# Designing a nanobody against ribosomal protein uL23

The target is large ribosomal subunit protein uL23 from Planctomycetota, possibly one domain of it: MRDPRQIVLRPLLNEKGELLKQRVRAYPFEVAVSATKIEIRNAIEQIFDNVKVVAVRTMMRKGKMRRLRYKTGRTRHWKRALVFLSPDSTIDM

The starting nanobody, numbered sequentially, is: QVQLVESGGGLVQPGGSLRLSCAASGFTFSKYSMNWYRQVPGQGLEWVTSILKKGYAFYADSVKGRFTVSRDNPKSTVSLQMNSLKPEDTGVYYCMAPDRLDSTVRHWGQGTQVTVSS

Predicted structure:
């Protein structure tokens, strides 16, 4: 089983992330592109104490368009996960 | 009573370093995640970094590789080492601890000013 730190890369703590947390108790994270929903659930439950994950939704996101020297290119695709918790669980951040 | 007090802010030139400290009291520090946020003038509160009870840390993309968060549980302190500072790092830096009993409650310090300017 892979190291949870290699699966869950960072929380996505912005205005949209806070709104999702309030509305549907969905906690957005950037995760490894290769991570499965099962790996993400297990990693979250290992990283955070007393957390029960009830669902994970993942989506691939396009990289951003960037100007680098005299050419334009797209940064790497990345994977976002929405982690849904049981009513009695929260992620403290 | 929970109290958080930030210190270590100041004026620094671009490329410089500062080390912020947050002293905590009124709770069992080792049982809490600790967080740093910053208020940039004219903008909302921005999450900077979090450090979990056992030392696992997350960083915002804008500071990853330049900032290092650490905690000293015996001293009930969390620290933020800020290297390679940029003008866009200017703001008031707040330490925050979420309440363990009520997940809607967050305990904030009063903040410490960081100014990065020539």
């Amino acid at each position: 089983m892979r190291d949870p730190r290699q699966i869950v890369l960072r929380p996505l703590l912005n205005e949209k992330g806070e709104l999702l947390k309030q509305r549907v108790r969905a906690y957005p994270f950037e995760v490894a592109v290769s991570a499965t929903k099962i790996e993400i659930r297990n990693a979250i439950e290992q990283i955070f104490d007393n957390v029960k994950v009830v669902a994970v939704r993942t989506m691939m996101r396009k990289g951003k368009m960037r100007r680098l020297r005299y050419k334009t290119g797209r940064t790497r695709h990345w994977k976002r996960a929405l982690v849904f918790l049981s009513p009695d669980s929260t992620i403290d951040m | 009573q929970v109290q958080l007090v930030e210190s270590g802010g100041g004026l620094v030139q671009p490329g410089g370093s500062l080390r912020l400290s947050c002293a905590a009291s009124g709770f069992t520090f080792s049982k809490y995640s600790m967080n740093w946020y910053r208020q940039v003038p004219g903008q909302g509160l921005e999450w900077v970094t979090s450090i979990l009870k056992k030392g696992y840390a997350f960083y915002a993309d804008s500071v990853k590789g330049r900032f290092t968060v650490s905690r000293d549980n015996p001293k009930s302190t969390v620290s933020l080492q800020m290297n390679s500072l940029k003008p866009e790092d200017t703001g008031v830096y707040y330490c925050m601890a979420p309440d363990r009993l009520d997940s809607t409650v967050r305990h904030w310090g009063q903040g410490t000013q960081v100014t990065v300017s020539s």

All structures and binding outcomes here are computed predictions, and none has been measured.

## Round 1: tyrosine 59 to aspartate, proline 98 to methionine

Where is this variant predicted to stand against the incumbent, here the starting nanobody?

Result: Far behind, with no reliable binding pose. In the incumbent, CDR2's Tyr59 grazes target Arg10 and CDR3's Pro98 rests against target Asp92. Losing an aromatic ring or proline's rigidity could unsettle these loops, but the two effects cannot be separated.

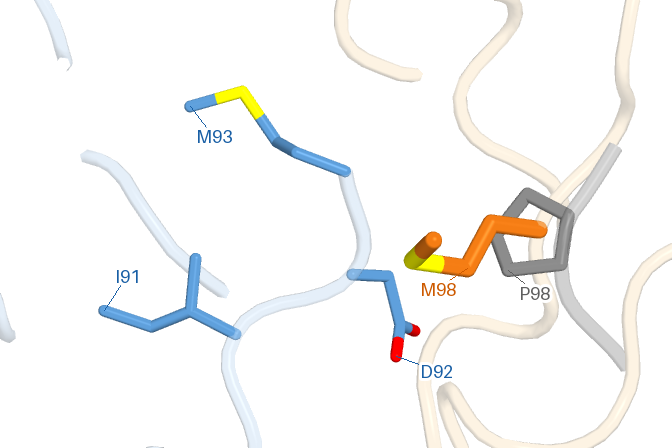
Proline 98 to methionine, overlaid on the earlier pose near target Asp92 and Met93, with the old side chain gray, the new one orange and target residues blue. These views use one predicted model apiece and draw its polar contacts as dashes; the description keeps to bonds found in a majority of the models.

## Round 2: phenylalanine 58 to leucine, arginine 106 to isoleucine

Does this pair hurt or help predicted binding?

Result: It hurts badly, and the model cannot place the binder with confidence. CDR2's Phe58 lies against target Val8 through Pro11, Ile47, Phe48 and Met93, a largely hydrophobic patch that leucine may underfill. Isoleucine also cannot make the hydrogen bond from CDR3's Arg106 to the target's Met93 backbone.

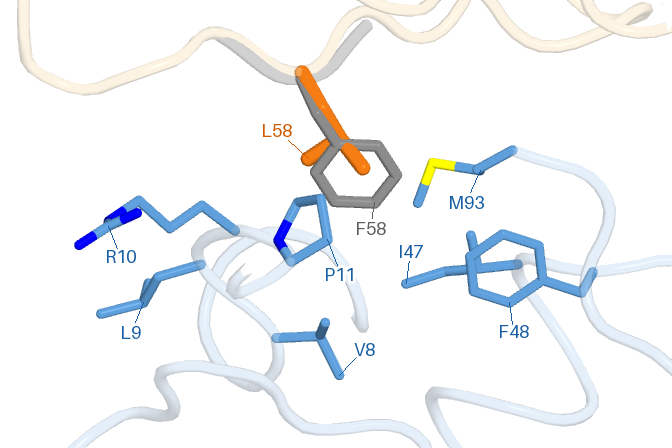
Phenylalanine 58 to leucine, overlaid on the earlier pose beside target Val8 through Pro11, Ile47, Phe48 and Met93.

## Round 3: tyrosine 56 to tryptophan, arginine 106 to isoleucine

Is this variant expected to out-bind the incumbent?

Result: No, it falls far short, lacking a dependable pose. CDR2's Tyr56 sits against target Arg5 and Ile47, where tryptophan may be too bulky. The binder's Ile106 recurs from round 2, however, and could be responsible.

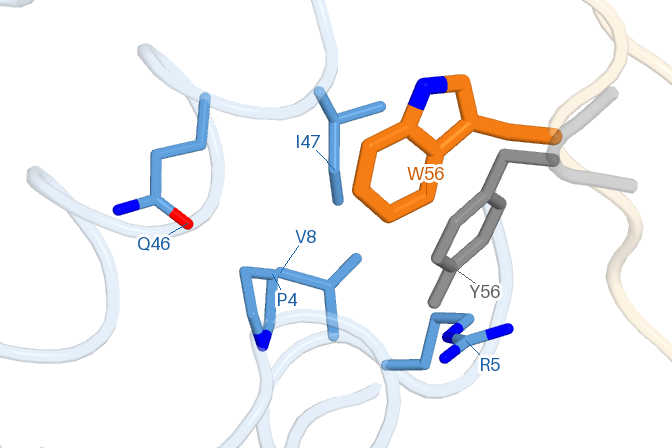
Tyrosine 56 to tryptophan, near target Pro4, Arg5, Gln46 and Ile47.

## Round 4: serine 33 to leucine, leucine 52 to arginine, tyrosine 56 to tryptophan

Would swapping the incumbent for this variant improve predicted binding?

Result: No, it is a large setback, with no convincing complex. CDR1's Ser33 brushes target Asp92, while CDR2's Leu52 leans on target Ile47 and Phe48. Putting a greasy group beside an acid and a charge beside hydrophobic residues may suit neither spot, and the binder's Trp56 remains suspect.

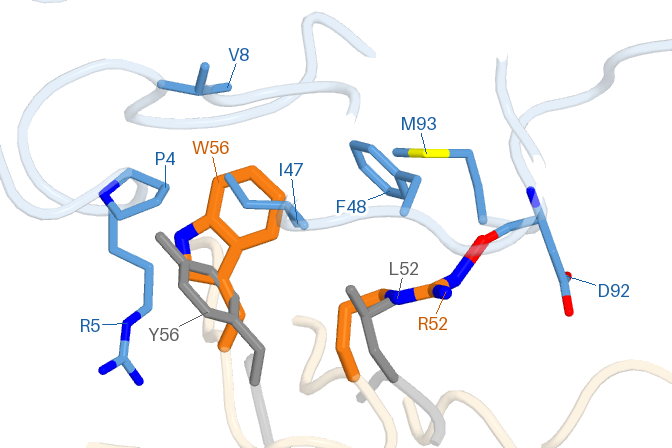
Leucine 52 to arginine and tyrosine 56 to tryptophan, near target Arg5, Ile47 and Phe48.

## Round 5: leucine 52 to threonine, arginine 106 to lysine

Is this a stronger or a weaker predicted binder?

Result: Stronger, it seems, and it becomes the incumbent. The binder's Thr52 keeps leucine's contact with target Phe48 but lets go of Ile47. Its Lys106 only skims target Glu18 and Met93, losing arginine's hydrogen bond but also its closeness to target Lys21. Less repulsion between positive charges may contribute.

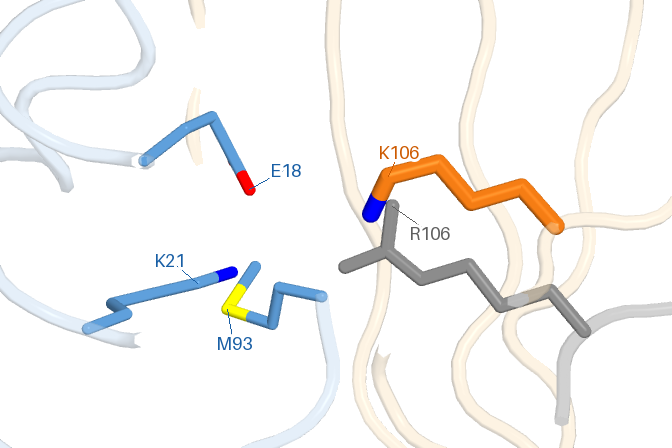
Arginine 106 to lysine, near target Glu18, Lys21 and Met93.

## Round 6: tyrosine 32 to serine, lysine 53 to isoleucine

Where do the predictions place this variant relative to the incumbent?

Result: Ahead, so both substitutions are kept. Neither residue at CDR1 position 32 makes steady target contact. In CDR2, Lys53 rests on target Asp49, which Ile53 hardly reaches, and neighboring Lys54 loses its salt bridge to that aspartate. The contacts do not explain the gain.

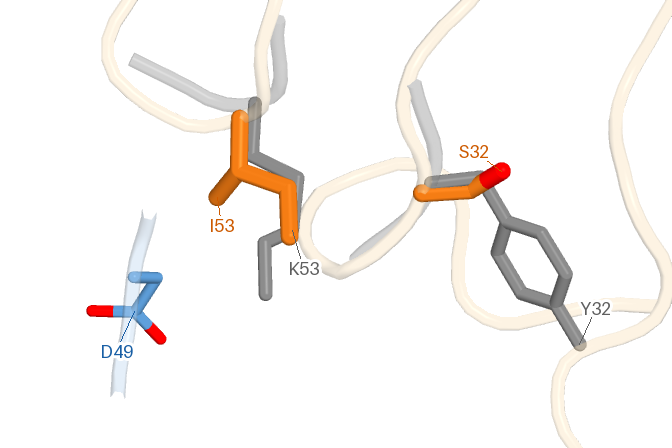
Lysine 53 to isoleucine and tyrosine 32 to serine, with target Asp49.

## Round 7: proline 98 to isoleucine, lysine 106 to arginine

Do these substitutions help or hurt in the model?

Result: They hurt, and the incumbent stays. The binder's Ile98 adds target Met93 to proline's Asp92 contact, and its Ser33 engages Asp92 more fully. Arg106 gains a salt bridge to target Glu18, but sits near target Lys21 and drops the hydrogen bond that the incumbent's Lys106 now makes to the Met93 backbone. That trade may outweigh the added contacts.

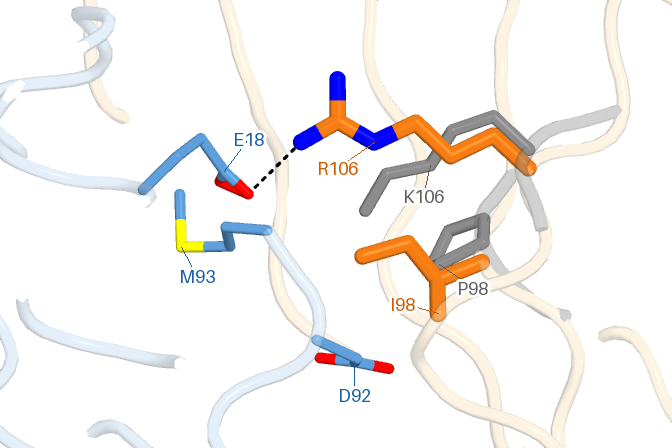
Proline 98 to isoleucine and lysine 106 to arginine, near target Glu18, Asp92 and Met93.

## Round 8: threonine 52 to serine, serine 103 to arginine

Can this variant out-bind the incumbent in the predictions?

Result: No, it falls well short and finds no trustworthy pose. Serine lacks the methyl group that may help the binder's Thr52 sit against target Phe48. CDR3's Ser103 touches target Asp92, where arginine offers a complementary charge but may be too large.

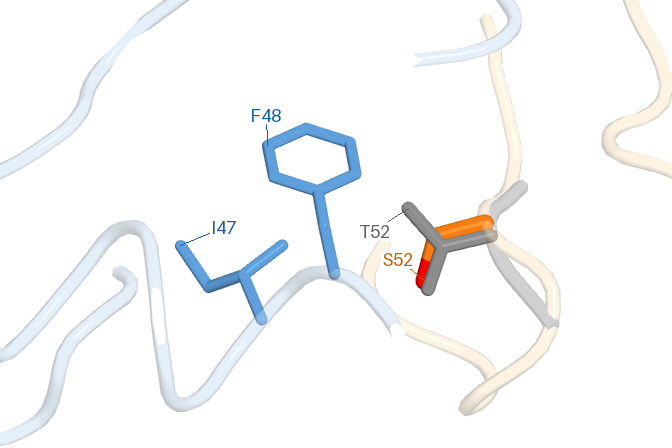
Threonine 52 to serine, beside target Ile47 and Phe48.

## Round 9: phenylalanine 58 to leucine, serine 103 to proline

Would adopting this variant improve the modelled binding?

Result: No, it is a major setback, leaving the pose uncertain. Proline could disturb the contact between the binder's Ser103 and target Asp92. But Leu58 has now fared poorly with different partners, suggesting that the target's hydrophobic patch favors the broad phenyl ring.

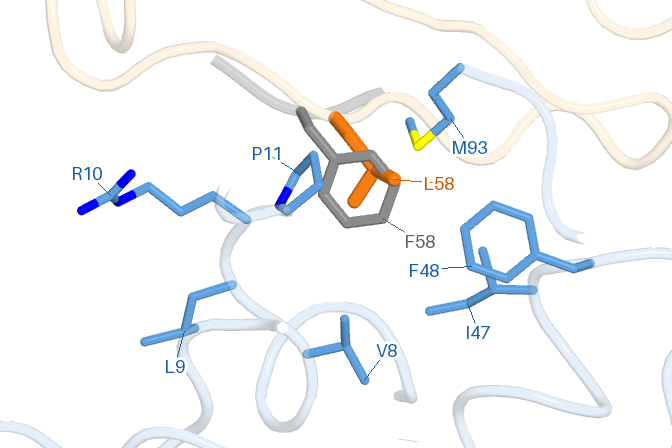
Phenylalanine 58 to leucine, among target Val8 through Pro11, Ile47, Phe48 and Met93.

## Round 10: serine 33 to glycine, asparagine 35 to lysine

Does this variant make a stronger or a weaker candidate in the model?

Result: Much weaker, it seems, with no credible docking. Glycine removes the binder's Ser33 hydroxyl, a likely source of its hydrogen bond to the target's Asp92 backbone. CDR1's Asn35 just reaches target Met93, where a long, charged lysine may be hard to accommodate.

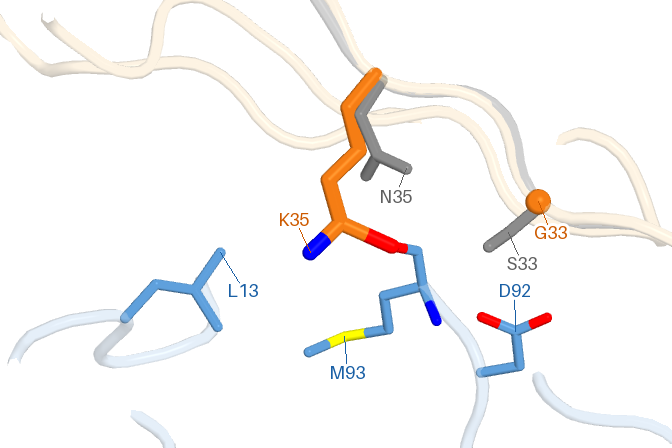
Asparagine 35 to lysine and serine 33 to glycine, near target Leu13, Asp92 and Met93.

## Round 11: isoleucine 53 to methionine, proline 98 to arginine, serine 103 to proline

How does this variant's predicted binding compare with the incumbent's?

Result: It comes out ahead and takes over. The binder's Arg98 keeps proline's contact with target Asp92, adds a salt bridge to Glu18, and both touches Met93 and hydrogen-bonds to its backbone, despite nearby Lys21. The binder's Met53 meets target Asp49 more fully, and Ser33 gains bonding to Asp92, while Pro103 leaves the interface and Phe58 loses target Phe48.

Arginine's reach and charge plausibly help, though nothing isolates them. Pro103 is tolerated here, which points further toward Leu58 as the trouble in round 9.

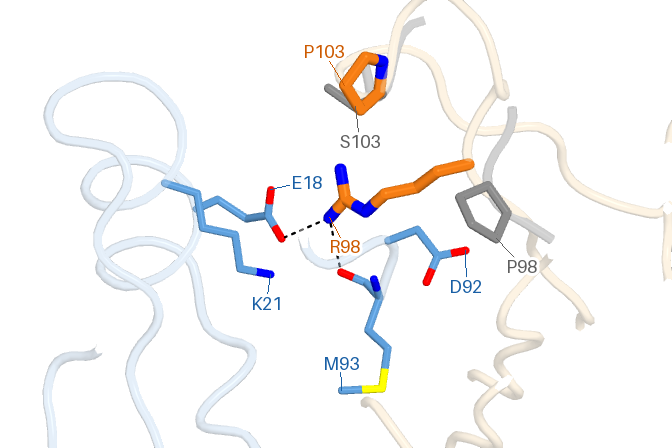
Proline 98 to arginine and serine 103 to proline, near target Glu18, Lys21, Asp92 and Met93.

## Round 12: phenylalanine 58 to isoleucine, arginine 98 to leucine

Is this pair expected to hurt or help binding?

Result: It hurts greatly, and no firm pose emerges. Isoleucine takes away the binder's ring over the hydrophobic patch, and leucine can make neither Arg98's salt bridge to target Glu18 nor its hydrogen bond to Met93. Either loss might suffice.

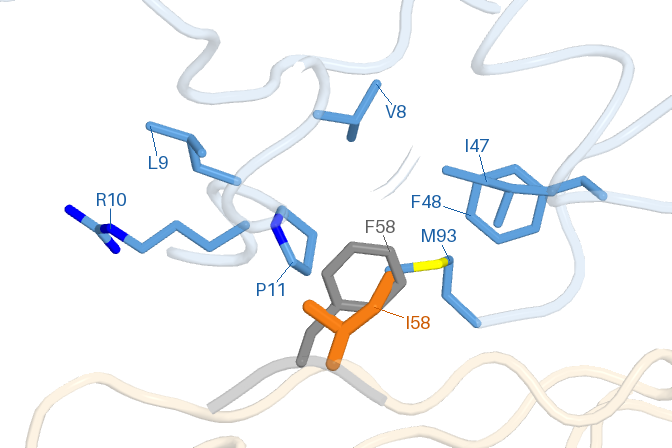
Phenylalanine 58 to isoleucine, among target Val8 through Pro11, Ile47, Phe48 and Met93.

## Round 13: methionine 53 to serine, lysine 54 to arginine

Can this variant surpass the incumbent's computed binding?

Result: Yes, it can, and it is carried forward. The binder's Arg54 retains lysine's hydrogen bond to the target's Gln46 backbone and its Asp49 contact, and also lies against Phe48. Ser53 recedes from target Asp49, while Thr52 gains a hydrogen bond to the target's Ile47 backbone. Arginine's flat guanidinium group may suit the aromatic neighbor, and serine may let the loop settle.

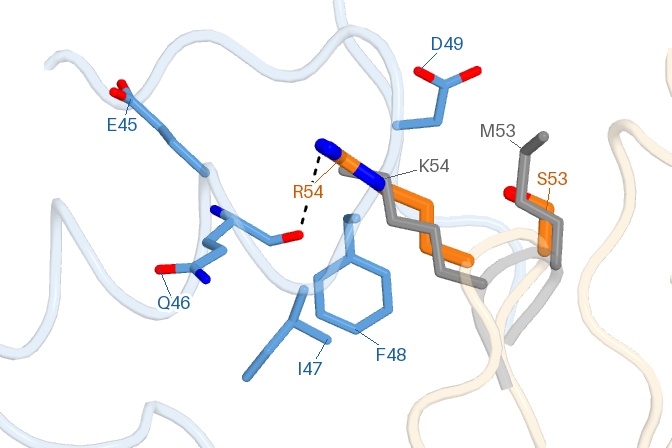
Lysine 54 to arginine and methionine 53 to serine, beside target Glu45 through Asp49.

## Round 14: serine 53 to glutamate, tyrosine 56 to glutamine, threonine 104 to isoleucine

Would switching to this variant be a predicted improvement?

Result: No, it is a steep setback, without a reliable complex. The binder's Tyr56 now covers target Pro4, Arg5, Gln46 and Ile47 and hydrogen-bonds to Gln46, a fit glutamine may not reproduce. Glu53 could repel target Asp49. CDR3's Thr104 merely grazes target Gln22, so its role is unclear.

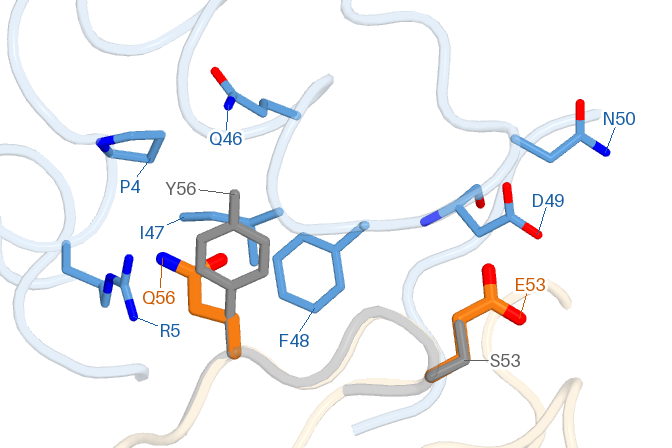
Tyrosine 56 to glutamine and serine 53 to glutamate, overlaid on the earlier pose near target Arg5, Gln46, Ile47 and Asp49.

## Round 15: serine 33 to histidine, threonine 52 to isoleucine, arginine 98 to methionine

Is this candidate expected to bind more strongly or more weakly?

Result: Far more weakly, it seems, and its placement is unresolved. Histidine may crowd target Asp92, to which the binder's Ser33 hydrogen-bonds. Ile52 lacks threonine's hydroxyl beside the target's Ile47 backbone, and Met98 cannot form a salt bridge with target Glu18.

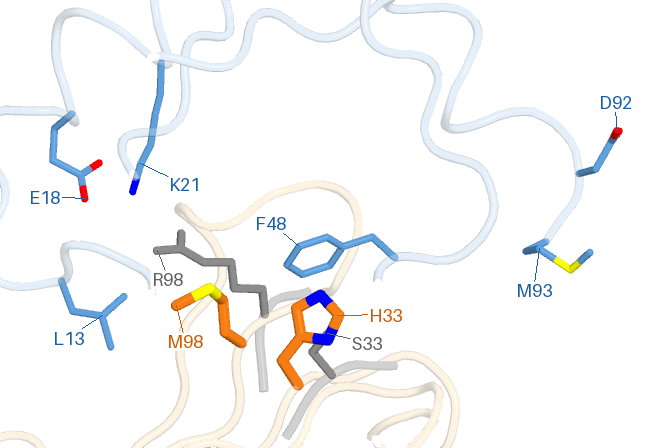
Arginine 98 to methionine and serine 33 to histidine, near target Glu18, Lys21, Asp92 and Met93.

## Round 16: serine 53 to glycine, arginine 54 to proline, tyrosine 56 to glutamate

Where does the model put this variant against the incumbent?

Result: Far behind, with no settled pose. Ser53 has little target contact to lose, but glycine and proline together may reshape CDR2. The binder also gives up Arg54's reach to target Gln46, Phe48 and Asp49, and Tyr56's ring against Arg5 and Ile47.

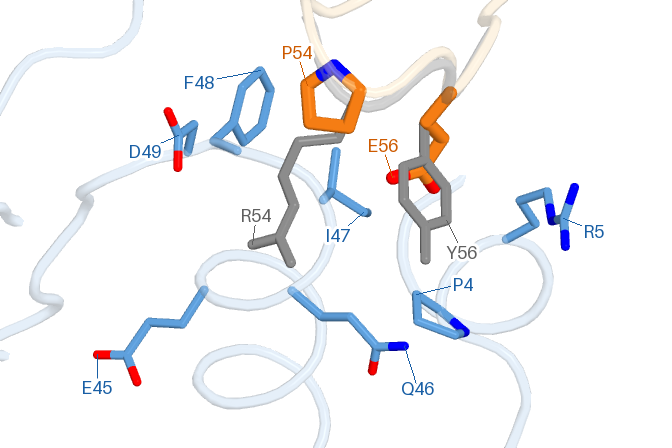
Tyrosine 56 to glutamate and arginine 54 to proline, overlaid on the earlier pose near target Arg5 and Gln46 through Asp49.

## Round 17: serine 32 to asparagine, arginine 54 to tryptophan, tyrosine 56 to leucine

Do these substitutions hurt or help computed binding?

Result: They hurt severely, yielding no dependable complex. The binder's Ser32 only brushes target Asp92, so the CDR2 changes seem likelier causes. Trp54 removes the positive charge beside target Asp49, and Leu56 lacks both tyrosine's ring and its hydroxyl near target Gln46.

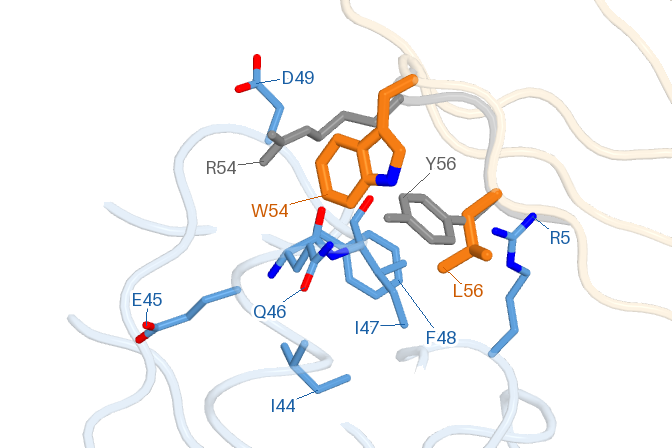
Arginine 54 to tryptophan and tyrosine 56 to leucine, near target Arg5 and Gln46 through Asp49.

## The final design

The round 13 design is the best overall, predicted to bind far better than the start and with a confidently modelled interface. It carries Ser32, Thr52, Ser53, Arg54, Arg98, Pro103 and Lys106.

Its sequence is: QVQLVESGGGLVQPGGSLRLSCAASGFTFSKSSMNWYRQVPGQGLEWVTSITSRGYAFYADSVKGRFTVSRDNPKSTVSLQMNSLKPEDTGVYYCMARDRLDPTVKHWGQGTQVTVSS

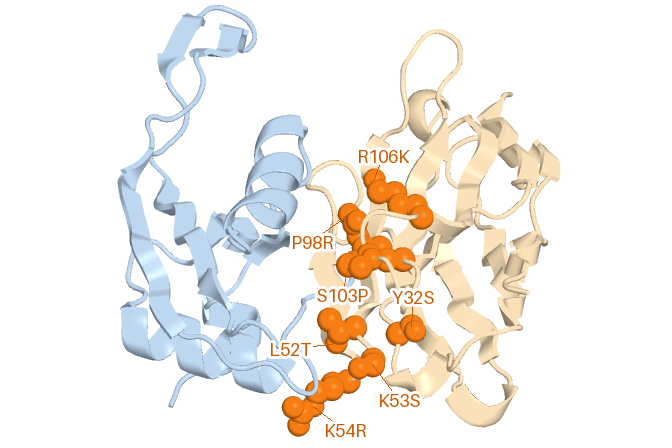
The final complex, with the target pale blue, the binder pale orange and side chains that differ from the start as orange spheres.

## What does this target want from a binder?

The predictions favor aromatic cover for the target's strand from Leu9 to Pro11 and its surroundings. The binder's Phe58 spans that strand plus Val8, Ile47 and Met93, and framework Trp47 meets target Arg10, Pro11 and Leu13. Tyr56 adds a ring and a hydrogen bond at the target helix bearing Gln46 and Ile47.

Around this core, they favor small hydroxyl side chains, with the binder's Ser33 at target Asp92 and Thr52 at target Ile47 and Phe48. They also favor arginines that combine packing with hydrogen bonds to the target's backbone: Arg54 by target Gln46, Phe48 and Asp49, and Arg98 between target Glu18 and Met93. Binder positions 32, 53 and 103 appear more forgiving.

The changes to avoid appear to be aliphatic residues at binder position 58, replacing Tyr56 or Ser33, and hydrophobic residues at 98. Every round combines substitutions, so these preferences are inferences about each position.